Designing a minibinder against the TetD protein

The target is the transposon Tn10 TetD protein from Burkholderiales.

Target sequence: MPDLLPLPPCATAALGLPPAIARALTHIGLNLGQPLQLEELAAVAGLSIWRFSTVFRHAMGTSPHRYVCARRVERAEKLLRQGMSVARVASETGFYDQSHFSRHFKNALGLTPGRYRAINSHDSPEPQASDSQAFATRFSA

Starting minibinder: MTKEEIRELASIMWDITEYDSEYAGRPPKSKSEFRSYAAEKMKDDNGELQISEEDADAIIEVAWEEGAQ

Predicted complex (target, then binder):
């Protein structure tokens, strides 16, 4: 690839991120929906797994695993807005365990994927009447 | 190397272990297996440790105790 894309130069290089880490971040962003092995990220950065993980934590303030999960949650957010079921979203964003997905999602956004989907997803045509009755029943019980 | 630095590096070692086995979730089954695994992960691109063997062993010990629990 031609020196790849223009790196996000004002964000990473100007802030003193090592170029190796900037490459890894770009690679993560382009491949969120696919398996991303730590060995692959380290190779893109040109570092051993040990050095990559150490330098990444130092430069980013978080581990590679936490960073990838956070970026996958961002992608999952968009899919939930489109009305995709929680189970499918977890599967399509690389999360194997739906419980693990839900925990990371809630930690990042403050609500469960199911609630996020219900509030922000595809438009229930007329939720006012039915939803109001359901809510009233729940509060009365 | 300070004790605080050893603990931070031990935390990084455990993160590597968990990520390297993402969905398998398989921690090393024994301390001996973990030690061999961790020692290989600490080597640089030339296959050499950047730190003393004593410091590496301390990192491995802390990582096993804190991450394998």
């Amino acid at each position: 690839m031609p020196d790849l894309l223009p790196l996000p130069p004002c964000a990473t290089a100007a802030l003193g991120l090592p170029p190796a880490i900037a490459r890894a971040l770009t690679h993560i962003g382009l491949n969120l929906g696919q398996p991303l092995q730590l060995e692959e990220l380290a190779a893109v950065a040109g570092l051993s797994i040990w050095r990559f993980s150490t330098v990444f934590r130092h430069a980013m303030g978080t581990s590679p695993h936490r960073y990838v999960c956070a970026r996958r949650v961002e992608r999952a957010e968009k899919l939930l807005r489109q009305g995709m079921s929680v189970a499918r979203v977890a599967s399509e964003t690389g999360f194997y365990d739906q419980s693990h997905f839900s925990r990371h999602f809630k930690n990042a956004l403050g609500l469960t994927p199911g609630r996020y989907r219900a509030i922000n997803s595809h438009d229930s045509p007329e939720p006012q009447a039915s939803d109001s009755q359901a809510f009233a029943t729940r509060f009365s019980a | 190397m300070t004790k605080e630095e050893i603990r931070e590096l031990a935390s990084i070692m455990w993160d590597i272990t968990e990520y390297d086995s993402e969905y398998a979730g398989r921690p090393p089954k024994s301390k001996s297996e973990f030690r061999s695994y961790a020692a290989e992960k600490m080597k640089d691109d030339n296959g050499e440790l950047q730190i003393s063997e004593e410091d590496a062993d301390a990192i491995i010990e802390v990582a096993w105790e804190e991450g394998a629990q």

All structures and binding outcomes here are computed predictions, not measurements.

Candidate 1. The template, meaning the best design so far, begins as the starting minibinder. What does D to K at position 15, in its first helix, do? Result: Computed binding goes down sharply, and the change is dropped. Binder D15 forms a salt bridge with target R57 and rests against S63, whereas the lysine version has no reliable placement. A positive charge facing arginine probably turns attraction into repulsion.

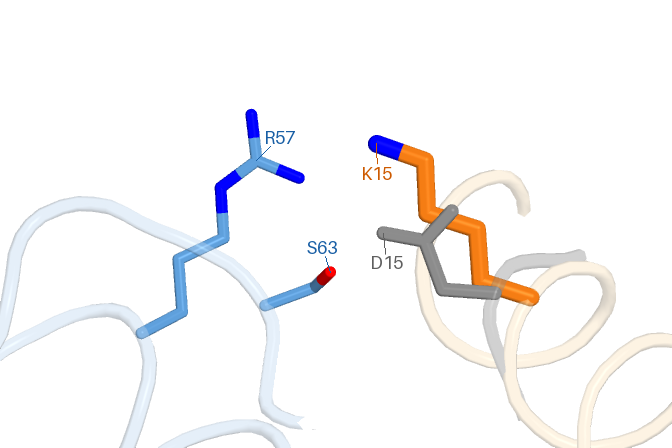
D to K at position 15 near target R57 and S63, with the old side chain gray, the new one orange and target residues blue. Each close-up shows one of several predicted models, with close polar atoms joined by dashes; some don't hold up in repeat predictions, and the text doesn't count them.

Candidate 2. How does K to Q at position 41, in the second helix, fare? Result: It is inferior by the score and is set aside. Both side chains only graze target I49 and W50, and binder E22 even gains bonds to target R103 and H104. The contacts do not explain the decline.

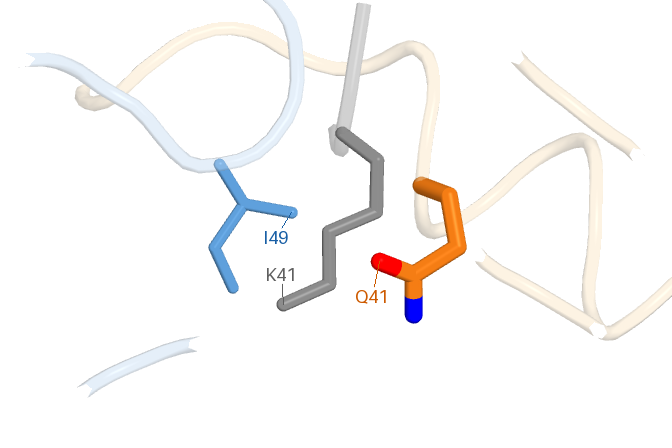
K to Q at position 41, beside target I49.

Candidate 3. What follows from D to E at position 45, in a loop? Result: The change is expected to enhance affinity and enters the template. Aspartate merely brushes target S48, while glutamate lies against target L47. Its extra carbon may supply the reach while preserving the charge.

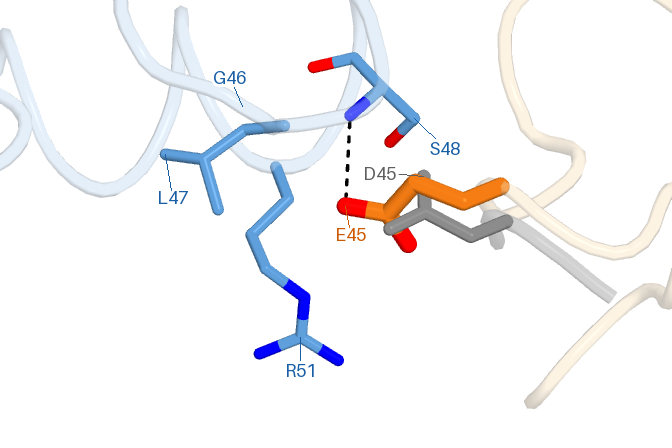
D to E at position 45, with target G46, L47, S48 and R51.

Candidate 4. Does D to N at position 15 make a difference? Result: Computed binding holds about level, so the template stays. Asparagine replaces the salt bridge to target R57 with a hydrogen bond and still meets S63. A small polar partner for the arginine seems sufficient, even without a charge.

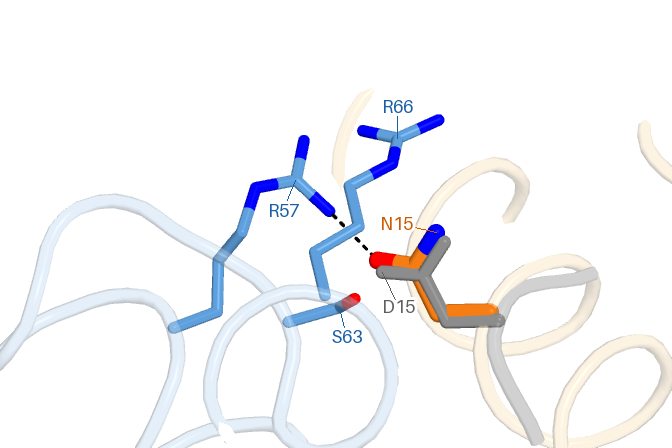
D to N at position 15, with target R57, S63 and R66.

Candidate 5. What about M to Y at position 42, in the second helix? Result: This candidate is far inferior by the score and is discarded. Binder M42 lies against target W50, but with tyrosine the complex cannot be modelled with confidence. A rigid ring may not fit where flexible methionine does.

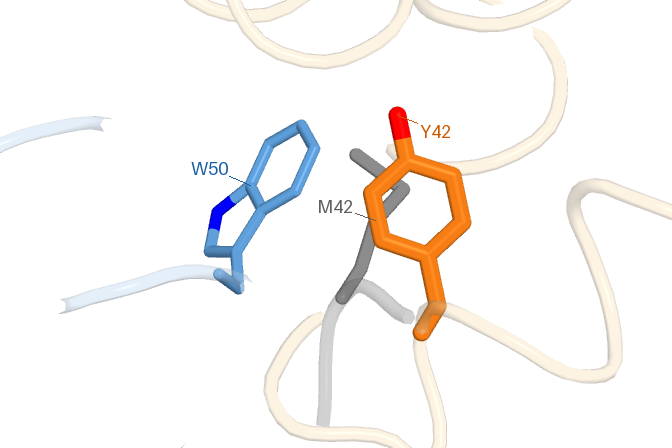
M to Y at position 42, beside target W50.

Candidate 6. How does the first helix take M to W at position 13? Result: A large reduction in affinity is expected, and methionine stays. Binder M13 also touches target W50, and the tryptophan variant finds no dependable binding arrangement. Crowding by the much larger side chain is a plausible cause.

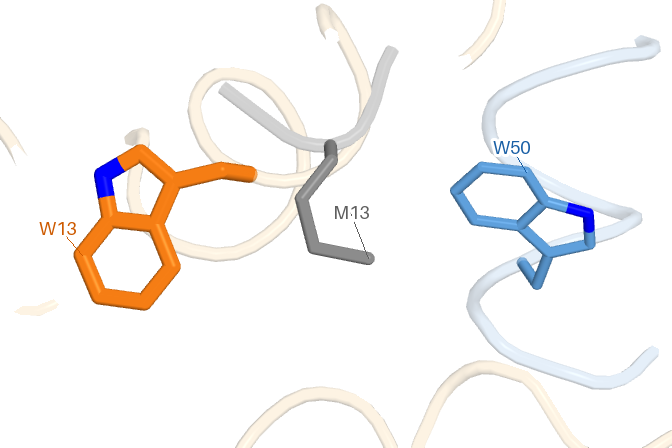
M to W at position 13, overlaid on the earlier design's pose, beside target W50.

Candidate 7. What is the effect of D to N at position 20, in the first helix? Result: Computed binding goes down, and the template keeps aspartate. Binder D20 sits near the like charge of target E39, while asparagine lightly touches L38 and E39. Removing that repulsion would ordinarily help, so the contacts leave this outcome unexplained.

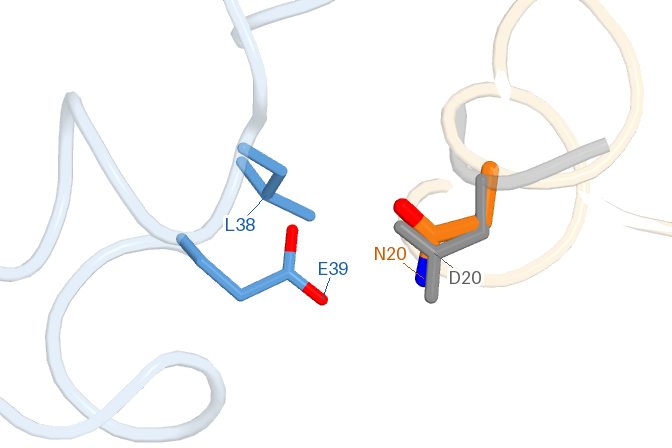
D to N at position 20, with target L38 and E39.

Candidate 8. Where does I to E at position 16, in the first helix, lead? Result: Predicted affinity falls steeply, and the change is not kept. Binder I16 nestles among target L38, I49, W50 and S53, whereas the glutamate version has no trustworthy placement. Burying a charge in this largely hydrophobic patch is probably costly.

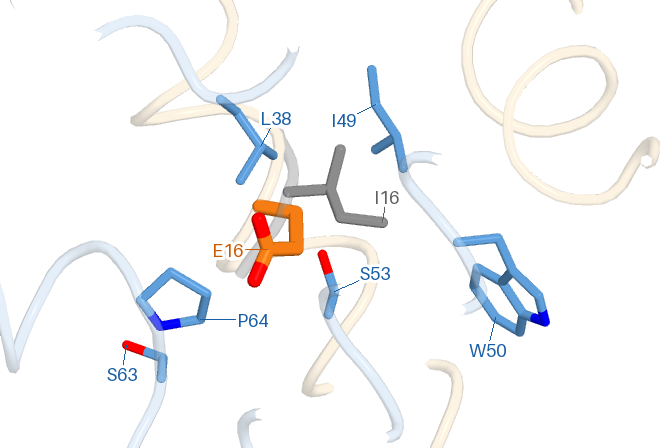
I to E at position 16, overlaid on the earlier design's pose, with target L38, I49, W50, S53, S63 and P64.

Candidate 9. And D to W at position 15? Result: By the score it is far inferior, so D15 remains. The aspartate's link to target R57 gives way to an uncertain complex. Together with the lysine and asparagine variants, this suggests a site suited to a compact side chain that accepts hydrogen bonds.

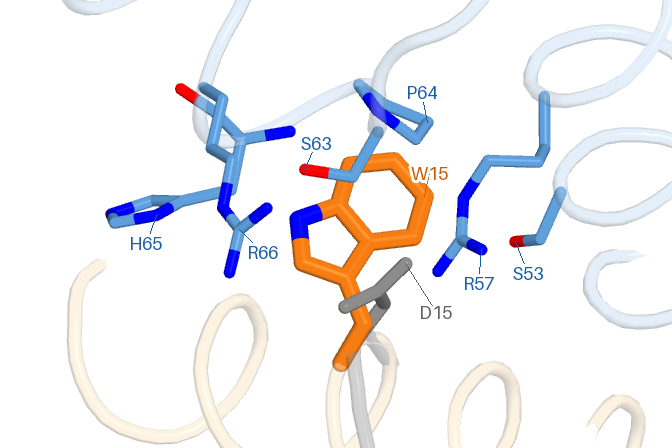
D to W at position 15, overlaid on the earlier design's pose, with target S53, R57, S63, P64, H65 and R66.

Candidate 10. What does I to E at position 51, in a loop, bring? Result: Computed binding goes up, and this candidate becomes the template. Isoleucine makes no lasting target contact, but glutamate lies against target W50 and hydrogen bonds to it. Binder I59 now reaches W50 too. Tryptophan's ring NH is a natural partner for a carboxylate, which may explain the gain.

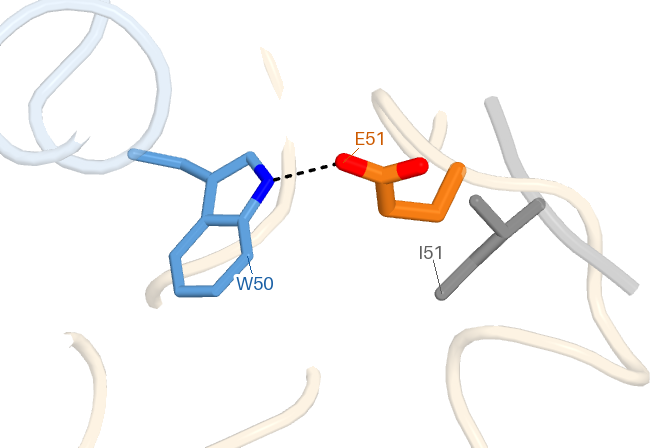
I to E at position 51, beside target W50.

Candidate 11. How does E to P at position 22, in the first helix, compare? Result: It is expected to reduce affinity and is left behind. Binder E22 touches target H65 and hydrogen bonds to H100 and H104, while proline meets Y96 instead. Binder D15 gains a salt bridge to target R66, but this apparently cannot offset the lost bonds or proline's tendency to disrupt helices.

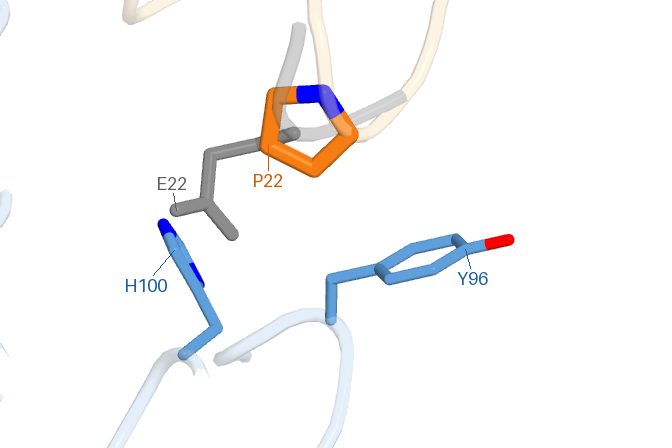
E to P at position 22, with the old binder overlaid on the new pose, near target Y96 and H100.

Candidate 12. What happens with M to V at position 42? Result: The candidate is inferior by the score, so M42 stays. Valine still touches target W50, but binder E18 loses contact with target H65. Since tyrosine also scores lower, methionine's length and flexibility may matter more than simply being hydrophobic.

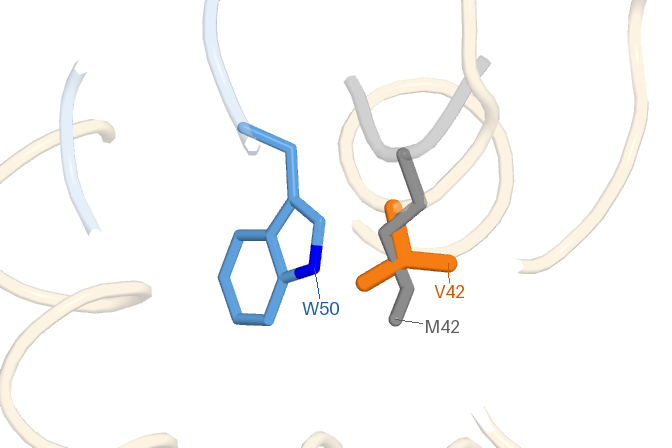
M to V at position 42, beside target W50.

Candidate 13. What comes of I to N at position 59, in the third helix? Result: Computed binding drops a long way, and isoleucine is retained. Binder I59 rests on target W50, while the asparagine variant yields no convincing complex. A polar group here could disturb that contact or the binder's own hydrophobic packing.

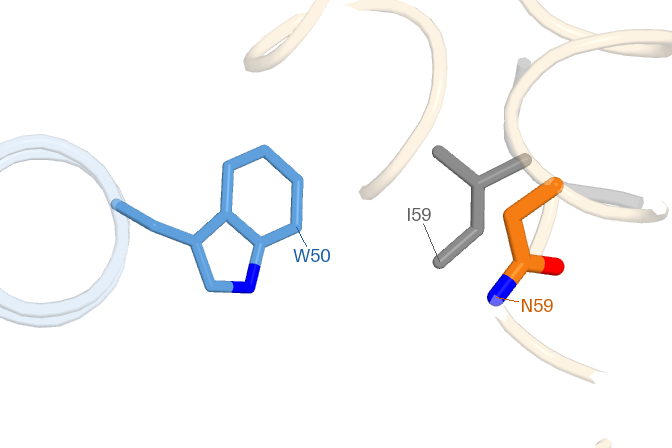
I to N at position 59, overlaid on the earlier design's pose, beside target W50.

Candidate 14. How does E to L at position 51 turn out? Result: Affinity is expected to fall, and the template keeps E51. Leucine loses both the hydrogen bond and the packing with target W50, and binder I59 loses that contact too, although binder E45 gains contacts with target L47 and S48. Leucine thus resembles the original isoleucine, supporting a preference for a hydrogen bond acceptor here.

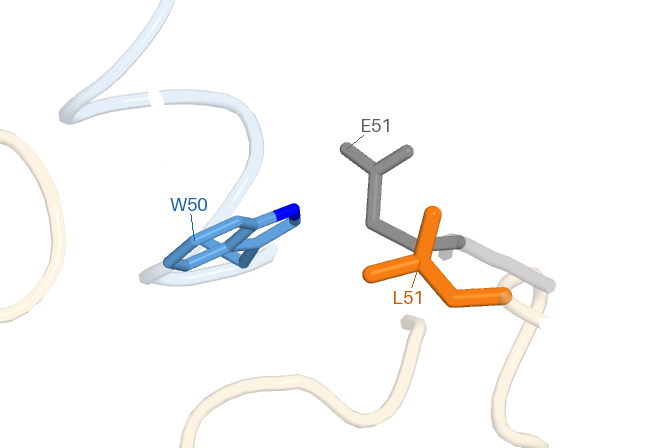
E to L at position 51, beside target W50.

Candidate 15. Does S to A at position 11, in the first helix, shift anything? Result: The two are about equal by the score, and the template stands. Alanine gives up serine's hydrogen bond to target R57. Binder E22 and Y23 gain backbone hydrogen bonds with target Y96, while binder E18 and Y19 lose contact with target H65 and Q37, respectively. The serine bond appears dispensable, or is offset by these shifts.

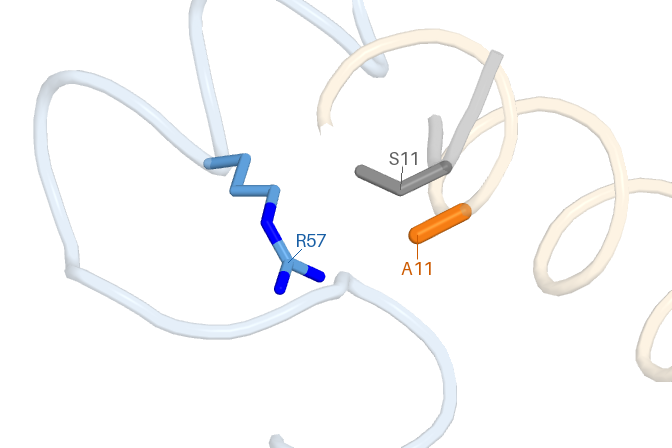
S to A at position 11, beside target R57.

Candidate 16. What does T to Y at position 17, in the first helix, do? Result: It is superior by the score and joins the template. Neither residue has a persistent target contact. Binder Y23 gains contact with target P35, while binder E18, Y19 and I59 lose theirs with target H65, Q37 and W50, respectively. The benefit may be indirect, and the contacts do not settle its cause.

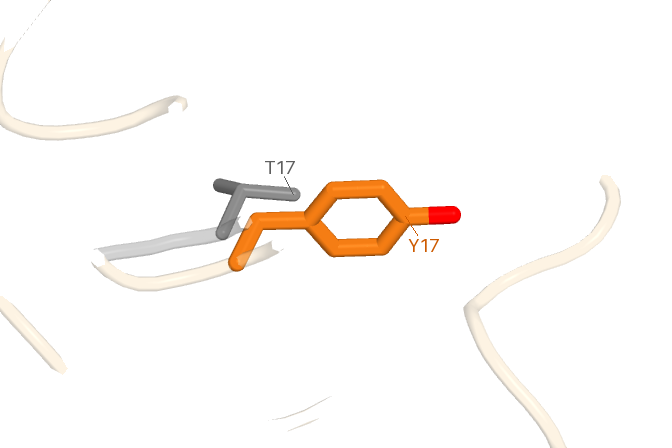
T to Y at position 17, with no target residue close enough to be drawn.

Candidate 17. How about Y to F at position 23, in the first helix? Result: Computed binding goes down, so tyrosine stays. Binder Y23 lies along target P35, L36 and Q37 and hydrogen bonds to the L36 backbone. Phenylalanine sits against target H65 and C69 instead, while binder Y19 regains target Q37. The hydroxyl probably anchors the ring in place.

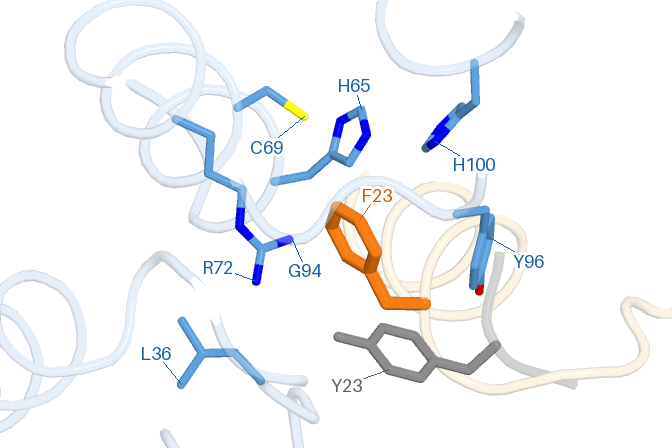
Y to F at position 23, with target L36, H65, C69, R72, G94, Y96 and H100.

Candidate 18. What follows from K to Y at position 41? Result: The change is expected to reduce affinity greatly and is dropped. Both residues touch target I49, but hydrogen bonds vanish between binder E22 and target H104, and between binder Y23 and the target L36 backbone. The ring may shift the binder enough to disturb these distant contacts.

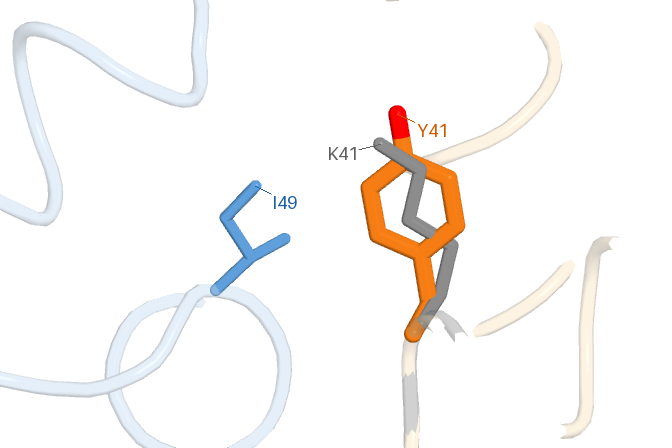
K to Y at position 41, beside target I49.

The best design overall is candidate 16, carrying D to E at position 45, I to E at position 51 and T to Y at position 17. It is far superior to the start by the score, and its interface is predicted with confidence.

Final minibinder: MTKEEIRELASIMWDIYEYDSEYAGRPPKSKSEFRSYAAEKMKDENGELQESEEDADAIIEVAWEEGAQ

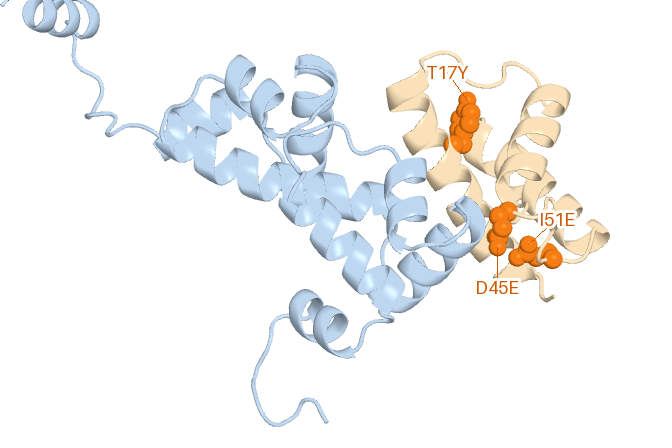
The final complex, with the target pale blue, the binder pale orange and side chains that differ from the start as orange spheres.

What does this target want? The predictions favor a hydrophobic cluster around target W50, formed by binder L9, I12, M13, I16 and M42, with binder E51 adding a hydrogen bond. Target R57 draws polar partners from binder E8, S11 and D15, and position 15 suits either aspartate or asparagine. Farther along, binder Y19 and Y23 combine aromatic packing with hydrogen bonds to the target L36 backbone, while binder E22 bonds to target H65, H100 and H104. The predictions also favor binder Y17, D20, K41, E45 and I59 over the alternatives tried, for less certain reasons.

They argue against large rings at binder positions 13, 15, 41 and 42, a positive charge at 15 and a negative one at 16. Proline at 22, valine at 42, a purely hydrophobic side chain at 51 and loss of the hydroxyl at 23 are also predicted to weaken binding.